# Side-chain swaps in a minibinder against an Ignisphaera aggregans metallopeptidase

The target is a metallopeptidase from Ignisphaera aggregans.

Target sequence: MLRYIIDRNIYDVLKDIVTTLDDVFSYILIDRVVVVRSYGSKTKALARIHALPSIWRYVLGKEAMYAIEVVDENFSKLGRDEQIKVLIHELLHIPFKFSGGLRGHGAYVNSRVVDRLYRIYISRKRING

Starting binder sequence: NALADAHIKDVEEAIRGMNANPEQAKKLKKVLKAFKKDLKKAIKAGASDDQLFDIYQFYKIELAVLKDKIEASQ

Folding the sequences together gives this model.
């Protein structure tokens, strides 16, 4: 049976990524992103991003929102460095206008961009941290 | 194109905020020139706002790398 919890610890990591990479991620409205941890999933995915559908935004009177799901069975096995890369990857799916859609894999959402952003993030954390 | 103009202004402002030496300034000028060229080409090809943002963000990543190198050289 699929089960979710709000993951404040991973949310704090996500917020730190967006703050540290603010020159690239300034368009991310972190207060409109939530992190959930899922249990009982059979997927091979490490994480998934969910956009609040437009009909529900209208019905609930909400702005665009995103949930980043970390799949405990797979995500918990990763070292922190790999967890950060997974979170960067999910952030890249969020479009510029924060429009409630998702960007697909391709020229922008790919492993090379993730690796570049990760190296910048780590470099800045060592200098400032 | 108003969106492209806004993206160009943001990149120009980011470059002006860097304390670049003459060699670094030459490299930043090349990056700005390449960015403007890619935006112009994309606009001629009928690019969407999201596609223009993809180009903008690619160059913001390039600039983040250069910003950190410039700060390290201070």
């Amino acid at each position: 049976m699929l089960r979710y919890i709000i993951d404040r610890n991973i949310y704090d990591v996500l917020k730190d990524i967006v703050t540290t990479l603010d020159d690239v991620f300034s368009y991310i409205l972190i207060d409109r992103v939530v992190v959930v941890r899922s249990y009982g999933s059979k997927t091979k995915a490490l994480a998934r991003i969910h956009a609040l559908p437009s009909i529900w935004r209208y019905v609930l009177g909400k702005e665009a929102m995103y949930a980043i799901e970390v799949v405990d069975e797979n995500f918990s096995k990763l070292g922190r460095d790999e967890q950060i890369k997974v979170l960067i990857h999910e952030l890249l799916h969020i479009p510029f206008k924060f429009s409630g859609g998702l960007r697909g894999h391709g020229a922008y959402v790919n492993s090379r961009v993730v690796d570049r952003l990760y190296r910048i993030y780590i470099s800045r954390k060592r200098i400032n941290g | 194109n108003a969106l492209a103009d806004a993206h160009i202004k943001d990149v120009e402002e980011a470059i002006r905020g860097m304390n670049a030496n003459p060699e670094q300034a030459k490299k930043l000028k090349k990056v700005l020139k390449a960015f403007k060229k890619d935006l112009k080409k994309a606009i001629k090809a009928g690019a969407s706002d999201d596609q223009l943002f993809d180009i903008y963000q690619f160059y913001k990543i390039e600039l983040a790398v250069l910003k950190d190198k410039i700060e390290a050289s201070q």

All structures and binding effects here are model predictions, and experiments might show something different.

## Candidate 1: F53K/D54K/Q57P

Could F53K/D54K/Q57P boost binding to the target?

Result: No, predicted binding falls sharply, and the model cannot place the binder reliably. All three positions lie on the binder's third helix. In the parent sequence, Phe53 rests against target Tyr27, Phe96 and Arg103, Asp54 forms a salt bridge with Arg103, and Gln57 hydrogen-bonds to Tyr27, Arg103, Tyr108 and the Val24 backbone. Lysines may repel Arg103 and proline may distort the helix, but their effects cannot be separated.

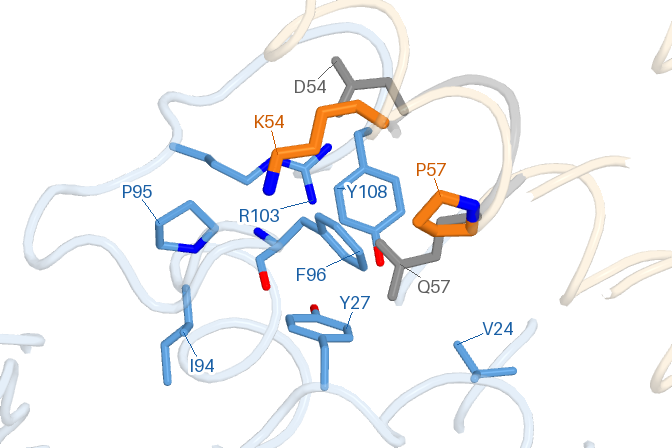
Q57P and D54K, overlaid on the parent's pose near target Tyr27, Arg103 and Tyr108, with old side chains gray, new ones orange and target residues blue. Each close-up shows one of several predicted models, with close polar atoms joined by dashes; only those that persist from model to model count as bonds in the text.

## Candidate 2: F53Q/F58Y/I61H

Is F53Q/F58Y/I61H bad news for binding?

Result: Yes, the prediction is very bad news, with no dependable binding mode. Binder Ile61 normally sits against target Val24, Tyr108 and Leu117, while Phe58 only grazes Arg116. Making both 53 and 61 more polar plausibly weakens two hydrophobic contact points at once.

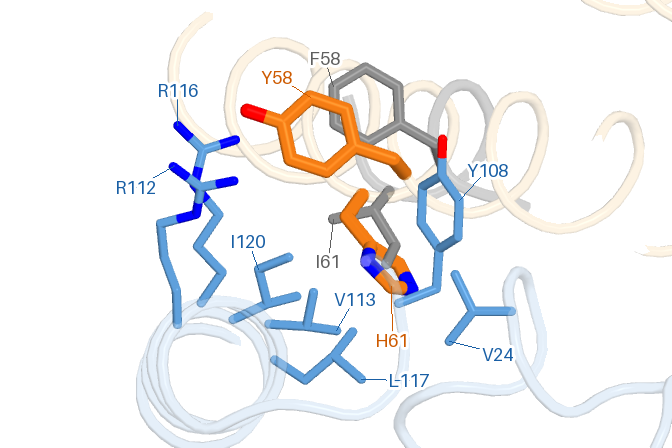
I61H and F58Y near target Val24, Tyr108, Arg116 and Leu117.

## Candidate 3: F53M/A64V

If we make F53M/A64V, do we lose affinity?

Result: Yes, predicted affinity falls steeply, and the binder's placement becomes uncertain. Methionine is hydrophobic but lacks the flat ring that binder Phe53 offers the target's aromatics. Binder Ala64 lies just within reach of target Asp23, Val24, Ile120 and Arg124, where a branched valine may be crowded. Either swap could be responsible.

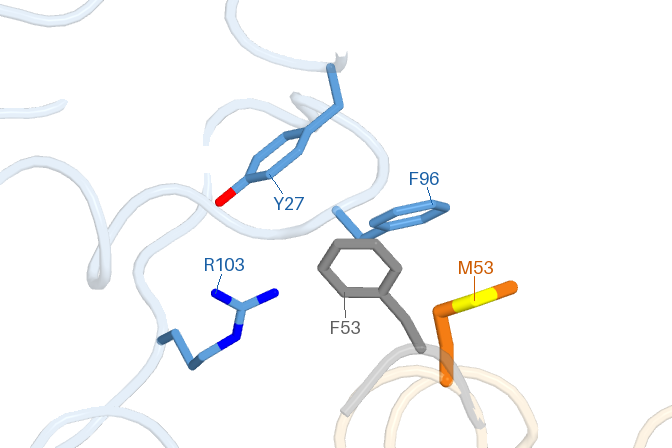
F53M beside target Tyr27, Phe96 and Arg103.

## Candidate 4: K60N/I61W/D68Y

Is the effect of K60N/I61W/D68Y on affinity positive, negative or null?

Result: Strongly negative in the model, which finds no convincing complex. Tryptophan may be too bulky for the space binder Ile61 fills, and tyrosine cannot replace Asp68's salt bridge to target Arg124. Binder Lys60 has only glancing contact with target Asp23 and Val24 in the parent sequence.

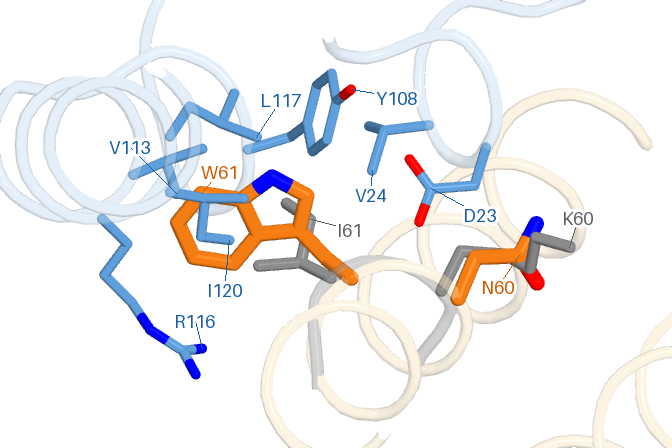
I61W and K60N, overlaid on the parent's pose near target Asp23, Val24 and Leu117.

## Candidate 5: H7E/Q57N/A64D

Does H7E/Q57N/A64D reduce the binder's affinity?

Result: Yes, predicted affinity drops greatly, and no reliable pose emerges. His7, on the binder's first helix, leans against target Phe96, an unpromising neighbor for glutamate. Asparagine may be too short for Gln57's hydrogen bonds, and Asp64 would bring negative charge near target Asp23.

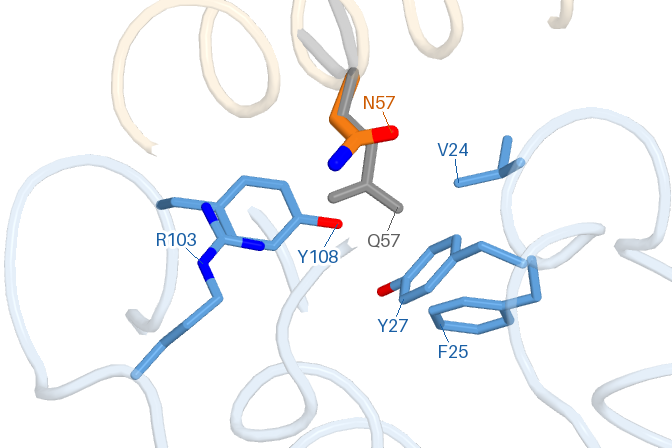
Q57N, overlaid on the parent's pose near target Val24, Tyr27, Arg103 and Tyr108.

## Candidate 6: I61E/E62D/K67R

Could I61E/E62D/K67R strengthen binding?

Result: No, it likely weakens binding greatly, leaving the pose unresolved. Binder Glu61 would put a charge on the hydrophobic patch around target Val24 and Leu117. Shortening binder Glu62 may strain its salt bridge to target Arg116, and Arg67 keeps Lys67's positive charge near target Arg124.

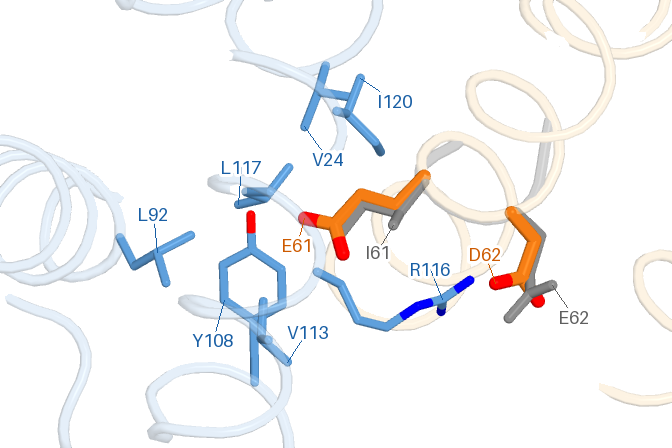
I61E and E62D, overlaid on the parent's pose near target Val24, Arg116 and Leu117.

## Candidate 7: D54E/F58W

Would D54E/F58W be bad news for binding?

Result: No, the prediction is neither good nor bad. Binder residue 54 trades its salt bridge with target Arg103 for contact with Tyr108. Binder Trp58 settles against target Val113, while Gln57 loses its hydrogen bond to Tyr27. Gains and losses may cancel, and the starting design remains the parent sequence.

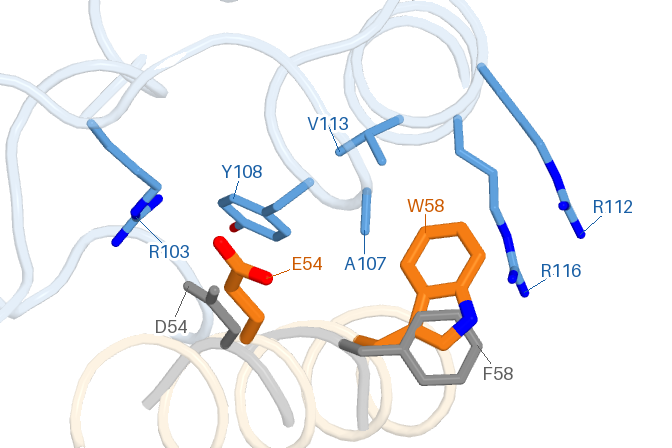
D54E and F58W near target Arg103, Tyr108 and Val113.

## Candidate 8: D5R/D50E/F58N

If we make D5R/D50E/F58N, is affinity lost?

Result: No, predicted affinity rises. Binder Asp50 has no lasting target contact, but the longer Glu50 lies along target Arg103 and forms a salt bridge with it. Asn58 brushes target Ala107, Tyr108 and Val113, and binder residue 5 makes no steady contact in either form.

The gain comes even though binder Gln57 loses its bonds to Tyr27 and Arg103, and Glu62 its bridge to Arg116. Glu50 is a plausible contributor, though it is not tested alone. All three swaps enter the parent sequence.

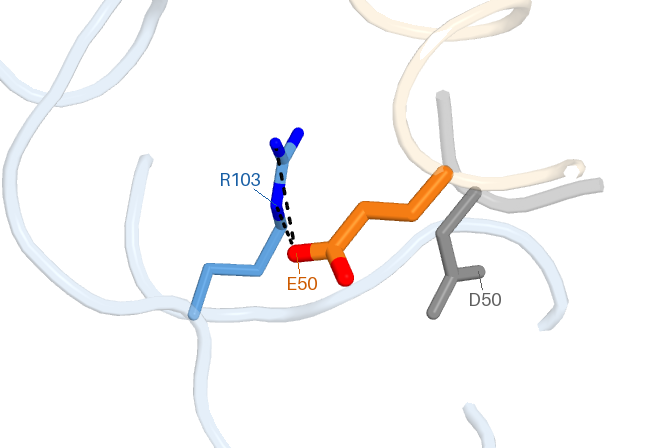
D50E beside target Arg103.

## Candidate 9: V65I/K67A

Is the effect of V65I/K67A positive, negative or null?

Result: The predicted effect is strongly negative, with no trustworthy placement. Binder Val65 touches target Ile120, and Lys67 now just skims target Asp23. Isoleucine might fit awkwardly, or the lysine's charge might matter, but these modest contacts do not explain so large a loss.

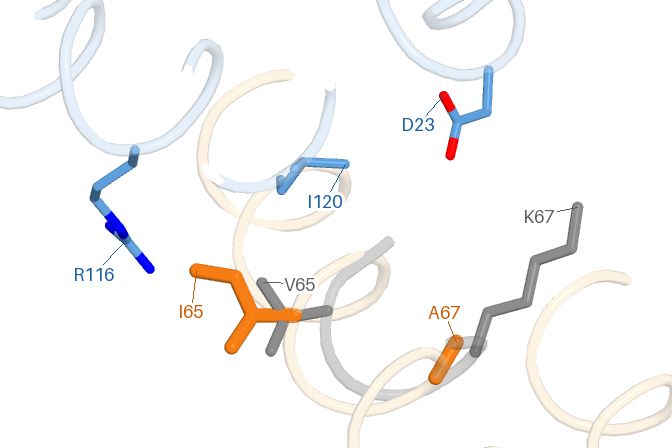
V65I and K67A near target Asp23, Arg116 and Ile120.

## Candidate 10: K60E/E62M/A64R

Does K60E/E62M/A64R lower affinity?

Result: Yes, computed affinity falls a long way, and the complex becomes uncertain. Binder Glu60 would face the like charge of target Asp23, and Met62 removes an acid near target Arg116. Binder Arg64 would bring bulk and positive charge close to target Arg124. Any of these could contribute.

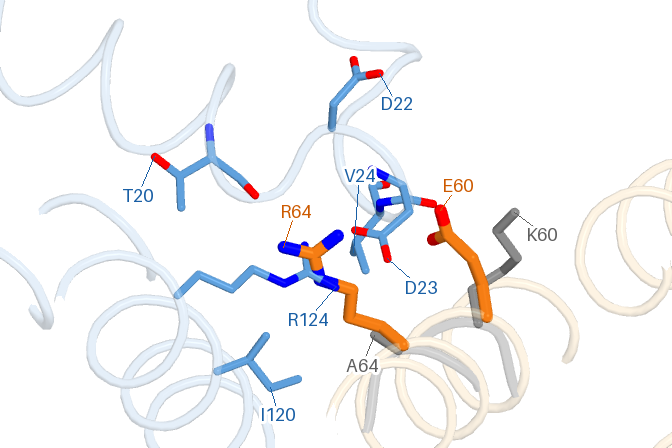
A64R and K60E, overlaid on the parent's pose near target Asp23, Ile120 and Arg124.

## Candidate 11: V65E

Could V65E boost binding?

Result: Yes, it likely does. Binder Glu65 keeps valine's contact with target Ile120 and adds a salt bridge to Arg116, which Glu62 no longer engages. Glutamate seems to suit this mixed surface because its carbon stem can lie on a hydrophobic residue while its tip pairs with arginine. V65E joins the parent sequence.

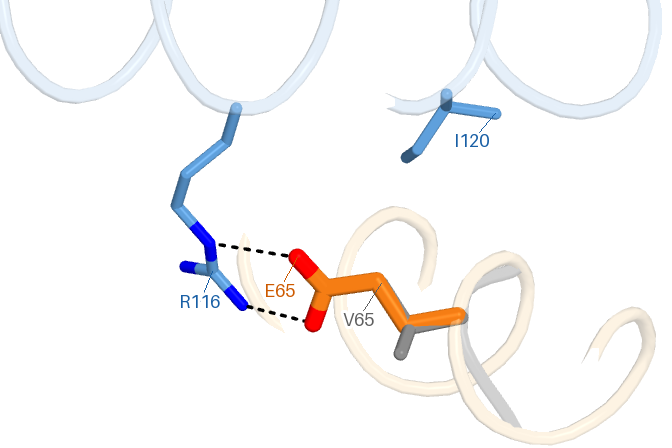
V65E beside target Arg116 and Ile120.

## Candidate 12: H7Y/A34S

May we ask whether H7Y/A34S is bad news for binding?

Result: No, the prediction is good news. Binder His7 no longer has a steady target contact in the parent sequence, and Tyr7 reaches Phe96 only lightly. Residue 34, on the binder's second helix, makes no lasting contact as alanine or serine. These contacts say little about why the pair helps, but both swaps are carried forward.

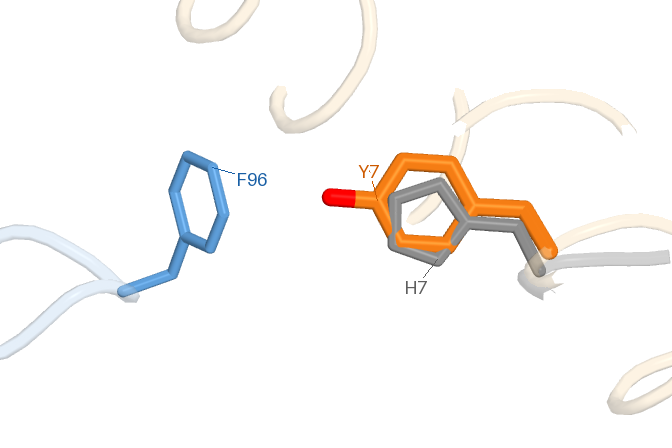
H7Y beside target Phe96.

## Candidate 13: Q57V

If we make Q57V, do we lose affinity?

Result: Yes, predicted affinity falls heavily. Binder Val57 still touches target Tyr108 but cannot make glutamine's hydrogen bonds to Tyr108 and the Val24 backbone. Elsewhere, binder Asn58 loses a hydrogen bond it now makes to the Ala107 backbone, Ile61 leaves Val24, and Asp49 leaves Phe96, although Tyr7 closes in on Phe96. This single swap suggests that Gln57's amide helps seat the whole helix.

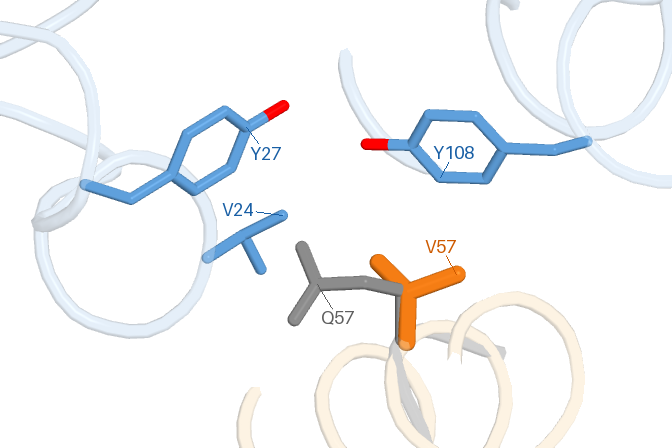
Q57V near target Val24, Tyr27 and Tyr108.

## Candidate 14: E50D/Q57N

Is E50D/Q57N positive, negative or null for affinity?

Result: Strongly negative by prediction, with no settled pose. Each swap keeps the functional group but removes one carbon. Binder Glu50 reaches target Phe96 and Arg103, and Gln57 reaches Val24 and Tyr108. Side-chain length probably matters, although the two shortenings are not tested separately here.

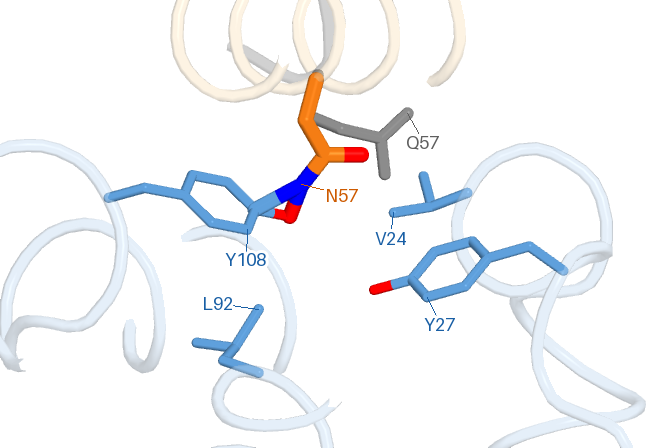
Q57N near target Val24, Tyr27 and Tyr108.

## Candidate 15: A64N

Does A64N reduce affinity for the target?

Result: Yes, modelled affinity drops sharply, and the binder has no reliable position. Binder Ala64 makes only faint contact with target Asp23, Ile120 and Arg124, yet this swap alone is enough. The likely reason is lack of room, which also fits the losses in candidates carrying valine, aspartate or arginine here.

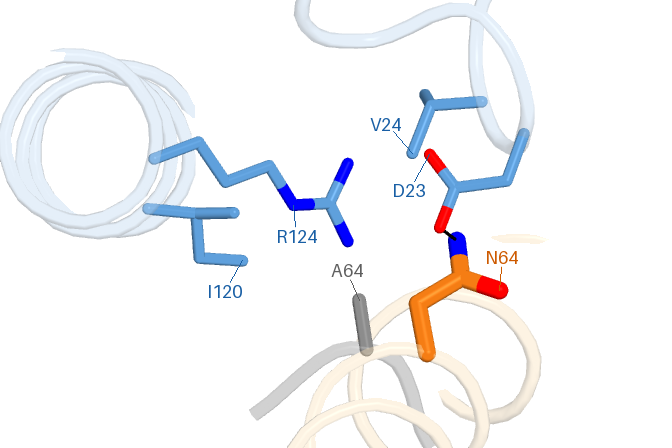
A64N near target Asp23, Val24, Ile120 and Arg124.

## Candidate 16: R5K/D49S/N58Q

Could R5K/D49S/N58Q tighten binding?

Result: No, it likely loosens binding a great deal. Binder Asp49 touches target Phe96 and forms a salt bridge with Lys97, and serine does neither. Gln58 only grazes target Ala107, without asparagine's hydrogen bond to its backbone. Binder residue 5 still makes no steady contact.

Binder Glu50 also loses target Arg103, and Ile61 loses Val113. New contacts from binder Tyr7, Phe53 and Asp54 apparently do not compensate, and no single swap can be blamed.

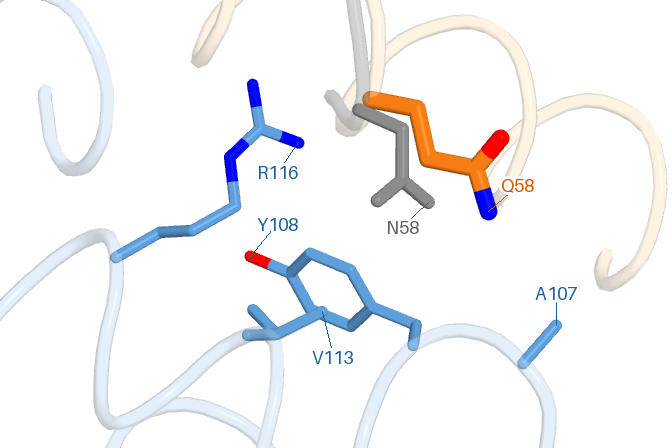
N58Q near target Ala107, Tyr108 and Val113.

## Candidate 17: F53L

Is F53L bad news for binding?

Result: Yes, predicted binding is weaker. Binder Phe53 spans target Tyr27, Phe96 and Tyr108, whereas leucine touches Phe96 and Arg103 and misses both tyrosines. Binder Asp49 loses Phe96 and Lys97, and Glu50 lies less closely against Arg103, although Asp54, Tyr56 and Gln57 gain contacts. The aromatic ring seems to fit this cluster better than leucine does, so Phe53 stays.

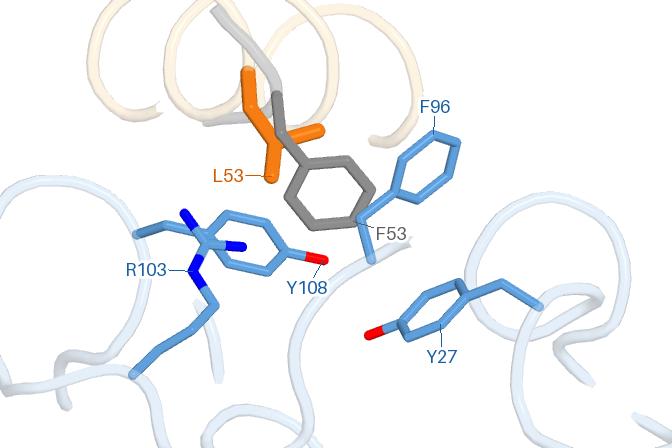
F53L among target Tyr27, Phe96, Arg103 and Tyr108.

## The final design

The best design is candidate 12, which carries D5R/H7Y/A34S/D50E/F58N/V65E. It is predicted to bind far better than the starting design, and its interface is modelled with confidence.

Final binder sequence: NALARAYIKDVEEAIRGMNANPEQAKKLKKVLKSFKKDLKKAIKAGASDEQLFDIYQNYKIELAELKDKIEASQ

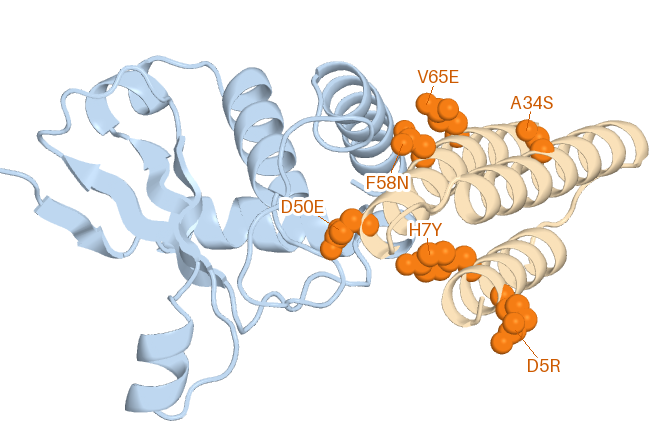
The final complex, with the target pale blue, the binder pale orange and side chains that differ from the start as orange spheres.

## What this target wants from a binder

The predictions favor a binder whose third helix carries nearly the whole interface. At its center, they favor aromatic Phe53 against target Tyr27, Phe96 and Tyr108, and Gln57, a long amide that bonds to Tyr108 and the Val24 backbone. Hydrophobic Ile61 covers target Val24, Val113 and Leu117, although its replacements are tested only alongside other swaps.

Around this center, the favored design pairs acids with the target's basic residues: Asp49 with Lys97, Glu50 and Asp54 with Arg103, Glu65 with Arg116, and Asp68 with Arg124. Of these, only Glu65 is tested alone. Binder Asn58 and Lys60 hydrogen-bond to the backbones of target Ala107 and Asp23 respectively, and Leu3 from the first helix touches Phe96.

The predictions most clearly discourage losing the ring at binder position 53, losing the amide at 57, and enlarging Ala64. Combined swaps also argue, less directly, against shortening residues 49, 50 or 57, putting polar or bulky side chains at 61, and placing like charges opposite the target's arginines or Asp23.